# Shaping a minibinder against a RiboL-PSP-HEPN domain protein

Our target is a RiboL-PSP-HEPN domain-containing protein from Pseudomonadota: MARSMGVLLENFDQHIDSTTLDEFRDHLDTSLRRREKALEKEYKSLSEDDFEDPRDIDGYRMHIEDQAFYAGEVRKLGHELCIVALYRQIEIHTKRVAKRNFPDLNERQLFNIASMKSALPFDLETLPHFAAFDELRLFNNAIKHEGRVSDDLAKKFPTLSIGAELVDLDKVYDRLLPLVQQYTKAFVSNSYKNSAKYKP

We start from this 80-residue minibinder: SKKEAELKALAEFYKQLLEFLMAMSRETTDVNEARDYLADAEGVRRKVANSKIDDGTKQALYDLVEEAKAVINAAIAKNS

Predicted starting complex, target first:
Amino acid sequence: MARSMGVLLENFDQHIDSTTLDEFRDHLDTSLRRREKALEKEYKSLSEDDFEDPRDIDGYRMHIEDQAFYAGEVRKLGHELCIVALYRQIEIHTKRVAKRNFPDLNERQLFNIASMKSALPFDLETLPHFAAFDELRLFNNAIKHEGRVSDDLAKKFPTLSIGAELVDLDKVYDRLLPLVQQYTKAFVSNSYKNSAKYKP
Amino acid sequence: SKKEAELKALAEFYKQLLEFLMAMSRETTDVNEARDYLADAEGVRRKVANSKIDDGTKQALYDLVEEAKAVINAAIAKNS
């Protein structure tokens, strides 16, 4: 029944989902799997008997291999964009929640995680799964600014070598998604608990 | 029917939220507050569309979203 605007808004802000991004990822995966399967089938079906000059088969094999390589490049891009989109959704959401609960904060105080940490009346680093959000932020930054493992990412995750290709980003996404959603829910709860504008 | 009760409660929650957004918009003199409420109404529209709420109830909620957006936009214009 919640009877204050703050209770209704907190409840609404807690409705965090990834439905649009889930559907994007599903369509991307389905399309690429279909393309890769078709290329594999075509490659395996080639016979020298299909060519006027049997030696021409090698050129056609190379063409199919190039198309498969390019499909892999598209997949890498798609996985990168999903990480960036996930981070963007959280950044936008948490900035909105912070601004509505602490209306005296200005854009510079909300600019990035460091400025928000300094300005907010609660400690972001104590929120559940802050480390997962920080990992997502570092991957986002590496993708946007380097295209490869950055110095900052490698410092936090020593198994990653600076300058190495960013790989398995779909697995990174799958691991981080539930954790960063919990972080975001905790961000929302703490914002309303300490709200300058909305009483419980 | 536990799922039916949950969907009914969800629909009622969106209705209550939209009614509060309209009430607050009629009272506010802060254009930025009203713009924030417009974004909330648009968010309700998206979440209702992605929900398993029945089509008839969805349509009623969409109509209420449009009513709320009209009230909120009037508040934005008044305070701009």
């Amino acid at each position: 029944m919640a009877r204050s605007m703050g209770v209704l808004l907190e409840n609404f802000d807690q409705h965090i989902d990834s439905t649009t991004l889930d559907e994007f990822r599903d369509h991307l995966d389905t399309s690429l799997r279909r393309r890769e399967k078709a290329l594999e089938k075509e490659y395996k079906s080639l016979s020298e008997d299909d060519f006027e000059d049997p030696r021409d088969i090698d050129g056609y094999r190379m063409h199919i291999e190039d198309q498969a390589f390019y499909a892999g490049e598209v997949r890498k891009l798609g996985h990168e964009l999903c990480i960036v989109a996930l981070y963007r959704q959280i950044e936008i959401h948490t900035k909105r929640v912070a601004k509505r609960n602490f209306p005296d904060l200005n854009e510079r105080q909300l600019f990035n995680i460091a400025s928000m940490k300094s300005a907010l009346p609660f400690d972001l680093e104590t929120l559940p799964h802050f480390a997962a959000f920080d990992e997502l932020r570092l991957f986002n930054n590496a993708i946007k600014h380097e295209g490869r493992v950055s110095d900052d990412l490698a410092k936090k995750f020593p198994t990653l070598s600076i300058g190495a290709e960013l790989v398995d980003l779909d697995k990174v996404y799958d691991r981080l998604l539930p954790l960063v959603q919990q972080y975001t829910k905790a961000f929302v709860s703490n914002s309303y608990k300490n709200s300058a504008k909305y009483k419980p | 029917s536990k799922k039916e009760a949950e969907l009914k409660a969800l629909a009622e929650f969106y209705k209550q939220l939209l009614e509060f957004l309209m009430a607050m918009s009629r009272e506010t003199t802060d254009v930025n507050e009203a713009r924030d409420y417009l974004a909330d109404a648009e968010g309700v529209r998206r979440k209702v569309a992605n929900s398993k709420i029945d089509d008839g109830t969805k349509q009623a909620l969409y109509d209420l979203v449009e009513e709320a957006k009209a009230v909120i936009n009037a508040a934005i214009a008044k305070n701009s």

Let's look at the site. A target helix presents a hydrophobic strip of Met5, Leu8 and Phe12, and around it lie charged residues, including Asp13, Asp17, Arg96, Arg100 and Lys197. The binder lays its first helix along the strip, while its second reaches both the strip and the charged surroundings.

Every structure and binding outcome here is computed rather than measured. We compare each trial with the baseline, the best design up to that point.

## 1. Gln16Glu and Asp36Met

Introduced into this binder, Gln16Glu with Asp36Met is a predicted improvement for binding. On the first helix, Glu16 settles against the target's Leu8, which glutamine only grazed. On the second, Met36 gives up salt bridges to the target's Arg96 and Arg100, but keeps a backbone hydrogen bond to Arg96 and rests against Arg100. Better packing may outweigh the lost charge pairing, though we cannot separate the substitutions. Both carry forward.

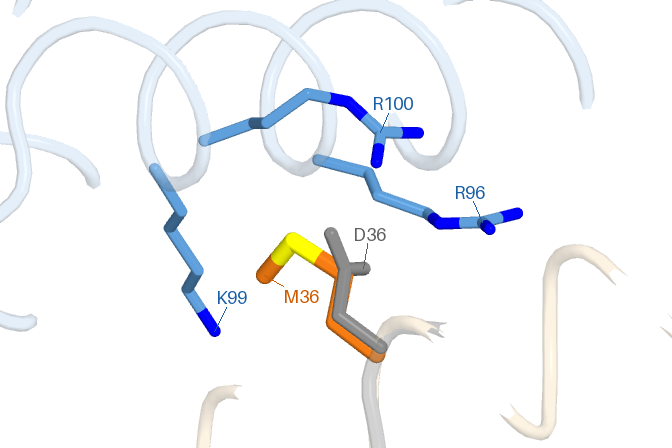
Asp36Met, with the old side chain gray, the new one orange, and the target's Arg96, Lys99 and Arg100 blue. Throughout, dashed lines are the polar contacts of just the one model drawn; a bond that most other predictions lack is treated as absent in the text.

## 2. Lys47Arg and Asn50Arg

In silico, Lys47Arg with Asn50Arg should raise affinity for the target. Both sit on the second helix. Like lysine, Arg47 lies against the target's Phe12 and hydrogen-bonds to its backbone. Position 50 leaves the target's Thr19 and exchanges a hydrogen bond to Asp17 for a salt bridge, one possible source of the gain. The pair joins the baseline.

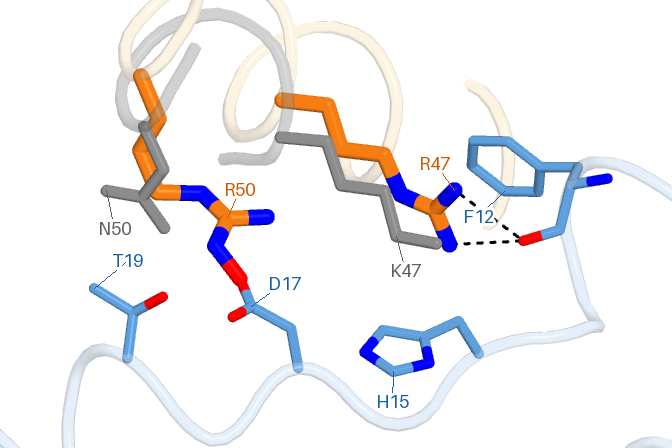
Lys47Arg and Asn50Arg beside the target's Phe12, His15, Asp17 and Thr19.

## 3. Phe20Lys

Relative to the baseline, the Phe20Lys variant is predicted to improve binding. This first-helix position touches the target's Met5 and Leu8 before and after, and the binder's Glu16 gains a hydrogen bond to the backbone of the target's Arg3. Perhaps lysine's flexible carbon chain covers the strip while letting its neighbor settle closer. We keep Lys20.

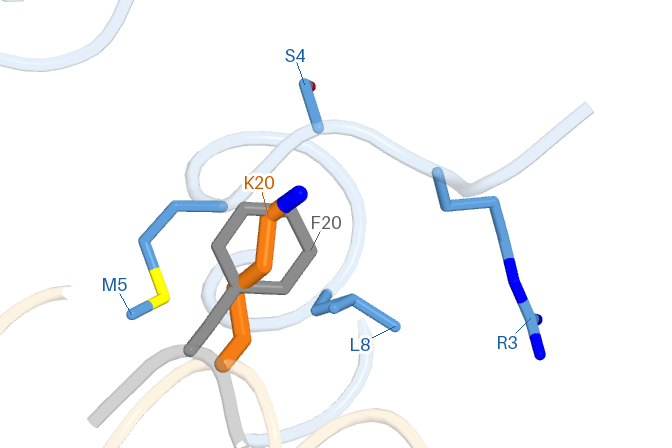
Phe20Lys beside the target's Arg3, Ser4, Met5 and Leu8.

## 4. Lys20Phe and Met36Lys

Together, Lys20Phe and Met36Lys are a large predicted setback for binding. The binder can no longer be placed reliably, so we have no new contacts to read. Notice, though, that it did dock with Phe20 in trial 2. That casts suspicion on Lys36, which puts a positive charge where methionine lay against the target's Arg96 and Arg100. The baseline stands.

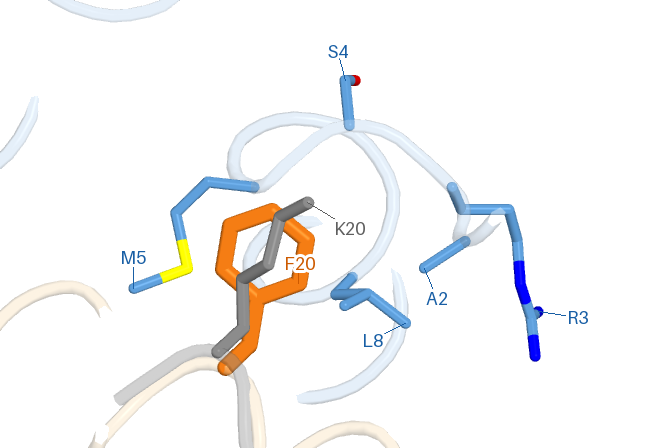
Lys20Phe with the target's Arg3, Met5 and Leu8.

## 5. Phe13His

By computation, Phe13His should lower affinity for the target. On the first helix, Phe13 nestles among the target's Leu8, Asn11 and Phe12. Histidine touches the same residues, so the contacts alone don't explain the loss. A smaller, more polar ring probably suits this largely hydrophobic spot less well. We keep phenylalanine.

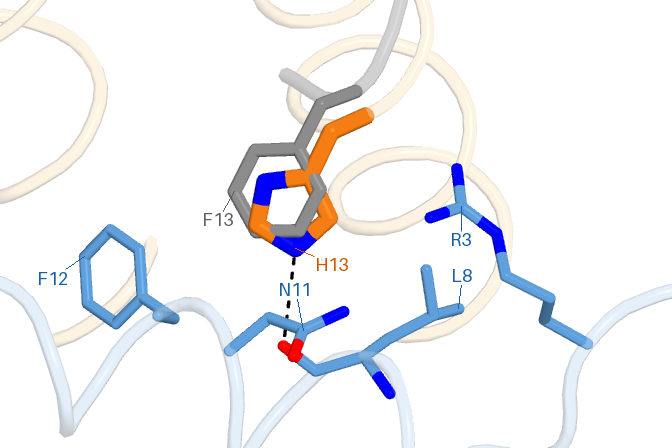
Phe13His among the target's Arg3, Leu8, Asn11 and Phe12.

## 6. Leu17Lys and Leu21Arg

The variant carrying Leu17Lys and Leu21Arg is expected to reduce binding sharply. In the baseline's first helix, Leu17 meets the target's Phe12 and Leu21 just brushes Met5. With both replaced, no dependable arrangement of the complex emerges. Burying charges against a hydrophobic strip means stripping away their water, and that is the likely cost. Both leucines stay.

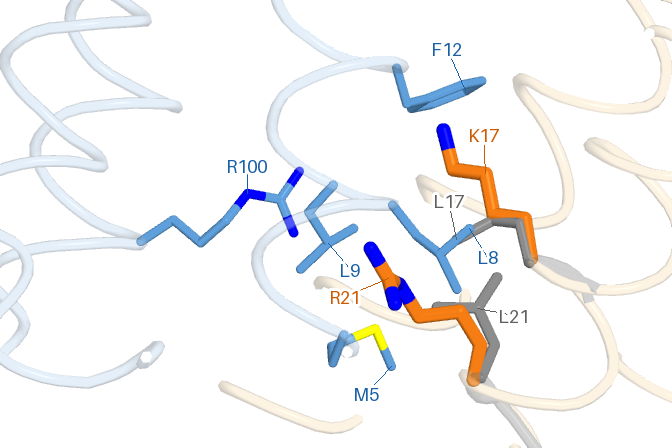
Leu17Lys and Leu21Arg, laid onto the earlier design's pose, near the target's Met5, Leu8, Leu9 and Phe12.

## 7. Phe13Leu and Leu17Met

Introduced into this binder, Phe13Leu with Leu17Met is a major setback for modelled binding. Leu13 retains the target's Phe12 but loses Leu8 and Asn11, while Met17 extends its reach from the target's Phe12 to Leu8 and Leu9. Extra contacts from a flexible chain apparently cannot replace a well-seated ring, although either substitution could contribute to the loss. We take neither.

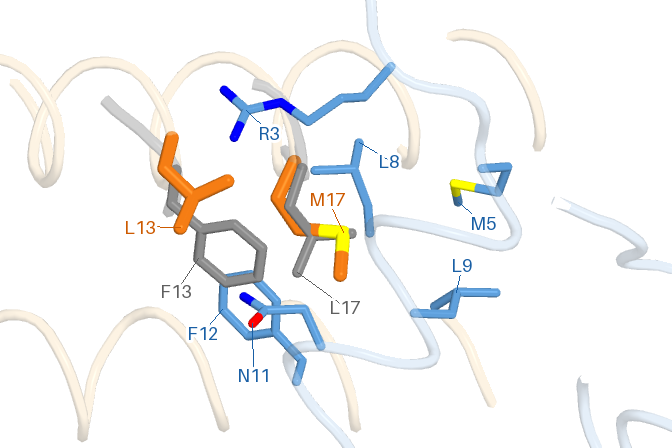
Phe13Leu and Leu17Met facing the target's Leu8, Leu9, Asn11 and Phe12.

## 8. Phe13Pro

In silico, Phe13Pro should lower affinity greatly. Proline loses the target's Asn11 and Phe12 and scarcely reaches Leu8, and the binder's Glu16 loses its hydrogen bond to the target's Arg3. Proline also lacks the backbone hydrogen that a helix relies on, so it may distort the first helix too. The baseline is unchanged.

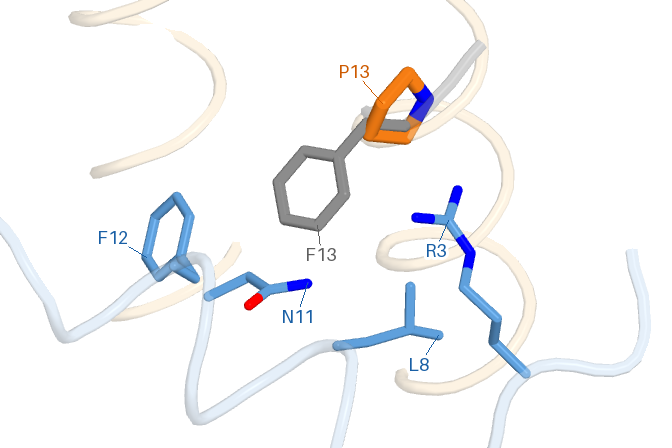
Phe13Pro near the target's Arg3, Leu8, Asn11 and Phe12.

## 9. Phe13Leu and Val44Ile

Relative to the baseline, Phe13Leu with Val44Ile reduces predicted binding. This time Leu13 holds only the target's Asn11. On the second helix, Ile44 leans on the target's Phe12 just as valine did. Leucine again seems to cover too little of the site, though isoleucine's own effect remains unknown. Neither carries forward.

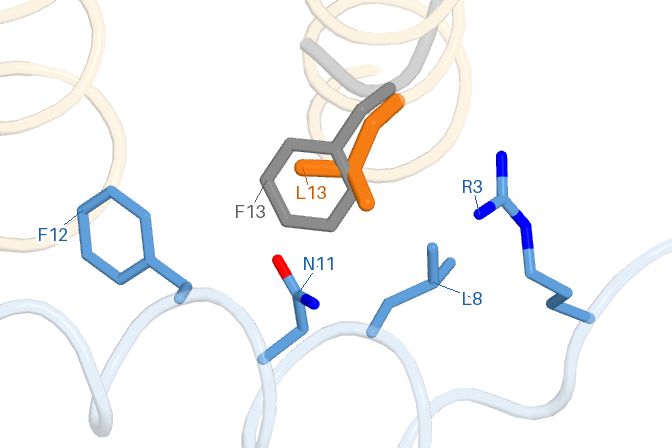
Phe13Leu beside the target's Arg3, Leu8, Asn11 and Phe12.

## 10. Asp40Lys and Arg47Gln

In this binder, Asp40Lys with Arg47Gln is a severe predicted setback. On the second helix, Asp40 forms salt bridges with the target's Arg96 and Arg100, at the price of sitting near Asp13. Lys40 reverses that bargain: it pairs with the target's Asp13 and touches Leu9 and Phe12, but loses both arginine bridges and brings like charge close to Arg100.

Meanwhile, Gln47 loses the hydrogen bond to the target's Phe12 backbone, and the binder's Tyr37 loses its bond to the target's Tyr198. The charge reversal is a plausible cause, but it isn't tested alone. We drop both substitutions.

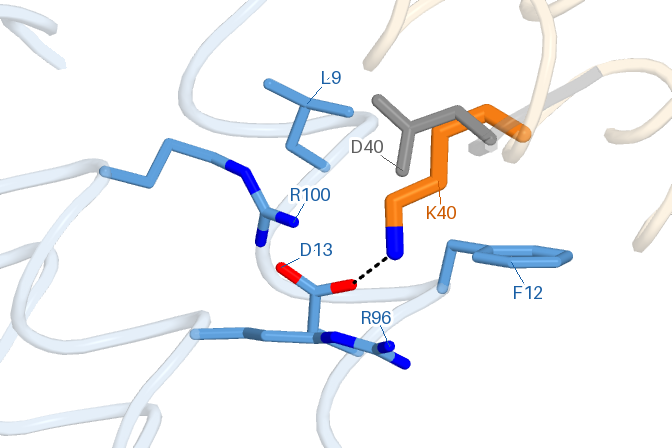
Asp40Lys among the target's Leu9, Phe12, Asp13, Arg96 and Arg100.

## 11. Phe13Arg and Arg50Leu

By computation, Phe13Arg with Arg50Leu should weaken affinity. Arg13 hydrogen-bonds to the target's Asn11 but abandons the packing against Leu8 and Phe12. Leu50 hardly meets the target, whereas the baseline's Arg50 pairs with the target's Asp17 and hydrogen-bonds to Thr20. Either loss could matter, and we stay with the baseline.

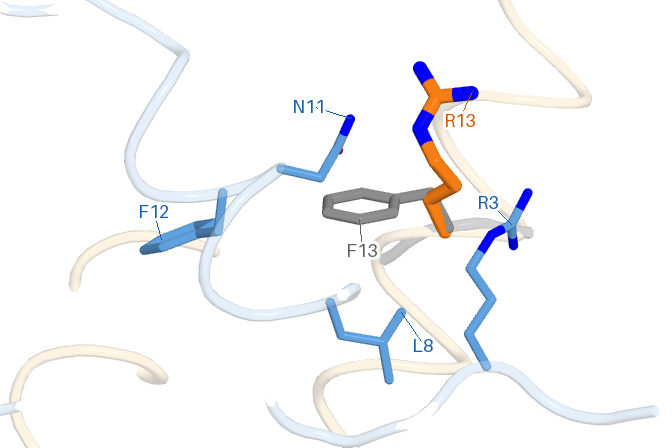
Phe13Arg facing the target's Arg3, Leu8, Asn11 and Phe12.

## 12. Glu16Gln and Lys20Phe

What Glu16Gln with Lys20Phe does to predicted binding is reduce it. Both restore starting residues. Phe20 still covers the target's Met5 and Leu8, and Gln16 still touches Leu8, but the salt bridge and hydrogen bond that Glu16 makes to the target's Arg3 disappear. Taken with trial 3, this suggests that Glu16 and Lys20 work together at this end of the site. We retain both.

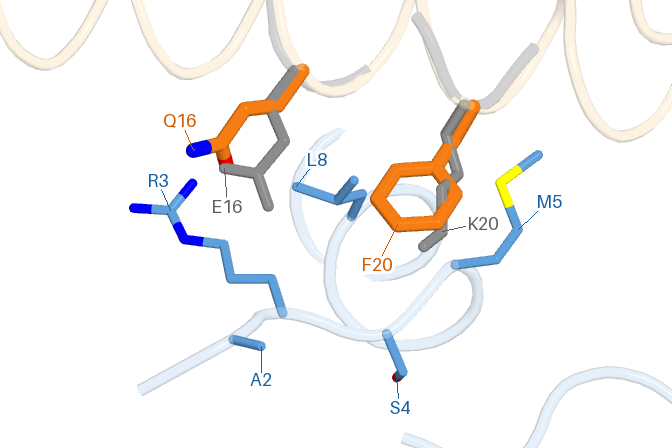
Lys20Phe and Glu16Gln near the target's Ala2, Arg3, Met5 and Leu8.

## 13. Phe13Leu and Met36Phe

Introduced together, Phe13Leu and Met36Phe are a setback for computed binding. Leu13 only skims the target's Arg3, Leu8 and Asn11, and leaves Phe12 altogether. Phe36 preserves methionine's contacts with the target's Arg96 and Arg100 and adds Lys99. The lost packing points toward position 13, leaving the value of a ring at 36 unsettled. We adopt neither.

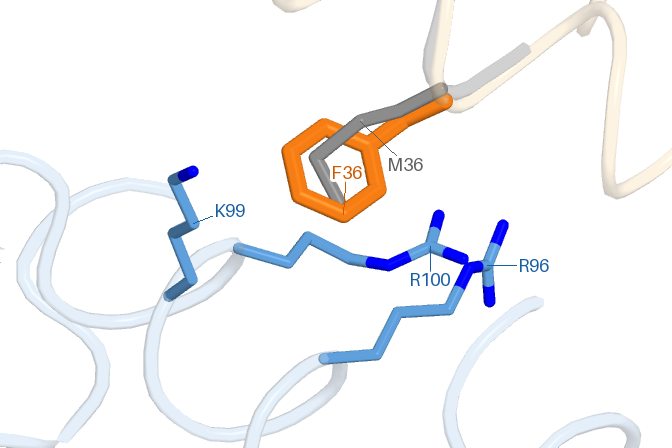
Met36Phe beside the target's Arg96, Lys99 and Arg100.

## 14. Glu16Lys and Leu21Phe

In silico, Glu16Lys with Leu21Phe should lower affinity for the target. Lys16 loses every contact with the target's Arg3, as we might expect of two positive side chains, and drifts to the edge of Leu8. Phe21 gains packing against the target's Met5 and Leu9, but any benefit seems too small to compensate. The baseline holds.

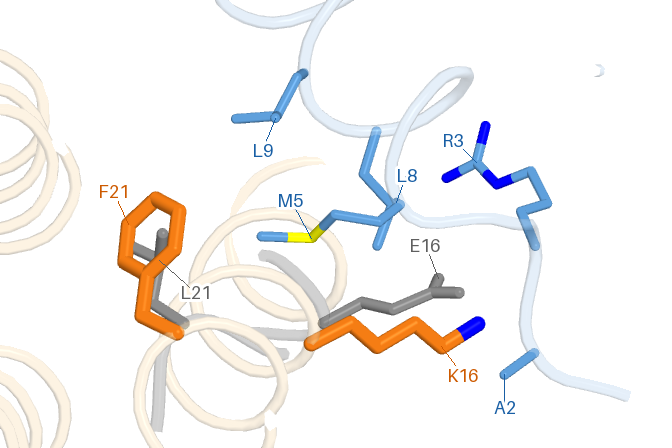
Glu16Lys and Leu21Phe with the target's Arg3, Met5, Leu8 and Leu9.

## 15. Leu21Met and Tyr37Phe

Relative to the baseline, Leu21Met with Tyr37Phe does essentially nothing to predicted binding. Met21, like leucine, only grazes the target's Met5. On the second helix, Phe37 stays against Met5 but lacks the hydroxyl that bonded to the target's Tyr198. That bond may be dispensable, or offset by new contacts, such as a salt bridge from the binder's Asp30 to the target's Lys197. Neither substitution is kept.

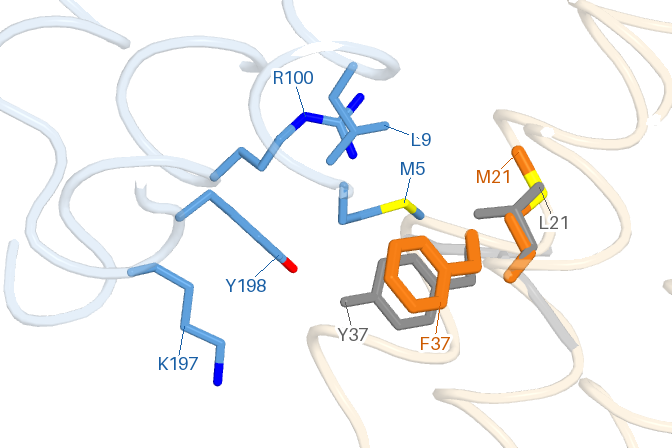
Tyr37Phe and Leu21Met near the target's Met5, Leu9, Lys197 and Tyr198.

## 16. Glu33Gln

Introduced into this binder, Glu33Gln is predicted to be a neutral change. This second-helix residue trades a salt bridge with the target's Lys197 for a hydrogen bond to neighboring Tyr198. One polar contact appears to serve about as well as another here. Glu33 remains in the baseline.

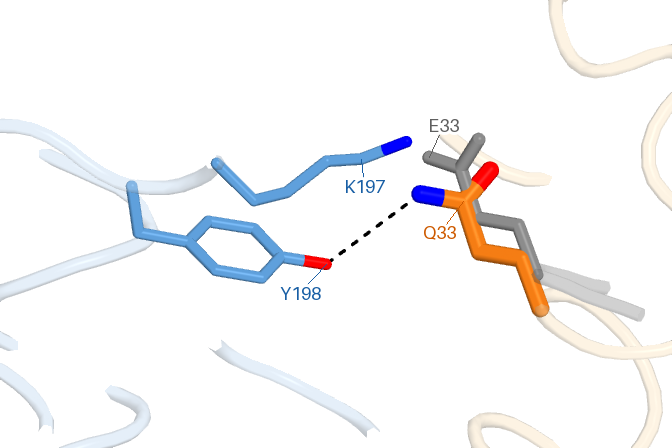
Glu33Gln beside the target's Lys197 and Tyr198.

## 17. Arg47Val and Arg50Asn

By computation, Arg47Val with Arg50Asn should leave affinity about where it is. Position 47 shifts from the target's Phe12 to His15, and position 50 gives up the target's Asp17 and Thr20 to rest on Thr19. The binder's Tyr14 regains contact with the target's Phe12, which may compensate, but the contacts don't fully explain why losing both arginines costs so little. We keep the baseline.

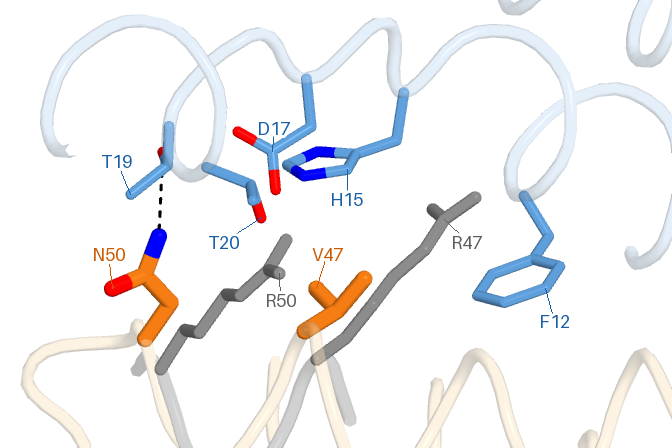
Arg50Asn and Arg47Val with the target's Phe12, His15, Asp17, Thr19 and Thr20.

## What this target wants

Our best design is the one from trial 3, carrying Gln16Glu, Phe20Lys, Asp36Met, Lys47Arg and Asn50Arg. It is predicted to bind far better than the start, and its interface is modelled with confidence.

Here is its sequence: SKKEAELKALAEFYKELLEKLMAMSRETTDVNEARMYLADAEGVRRRVARSKIDDGTKQALYDLVEEAKAVINAAIAKNS

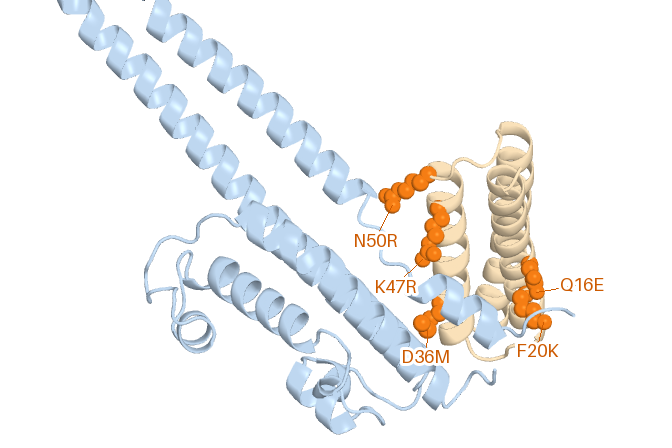
The whole final complex, with the target pale blue, the binder pale orange, and side chains that differ from the start as orange spheres.

The predictions favor, first, hydrophobic cover for the target's Leu8 and Phe12. The binder supplies it through Phe13, supported by Leu17 and Val44, and every variant that replaces Phe13 fares worse. Toward the target's Met5, the binder's Met24 and Tyr37 extend that cover, and lysine is preferred over phenylalanine at 20.

They also favor acidic residues facing the target's arginines: Glu16 for Arg3, and Asp40 for Arg96 and Arg100, with an uncharged Met36 alongside. Elsewhere the binder has more freedom. Position 33 accepts glutamine, positions 21 and 37 accept conservative substitutions together, and the arginines at 47 and 50 can jointly give way to valine and asparagine.

Finally, the predictions steer us away from histidine and especially proline at binder position 13. With less certainty, since these substitutions come in pairs, they also disfavor leucine or arginine there, and positive charge at 16, 17, 21, 36 and 40.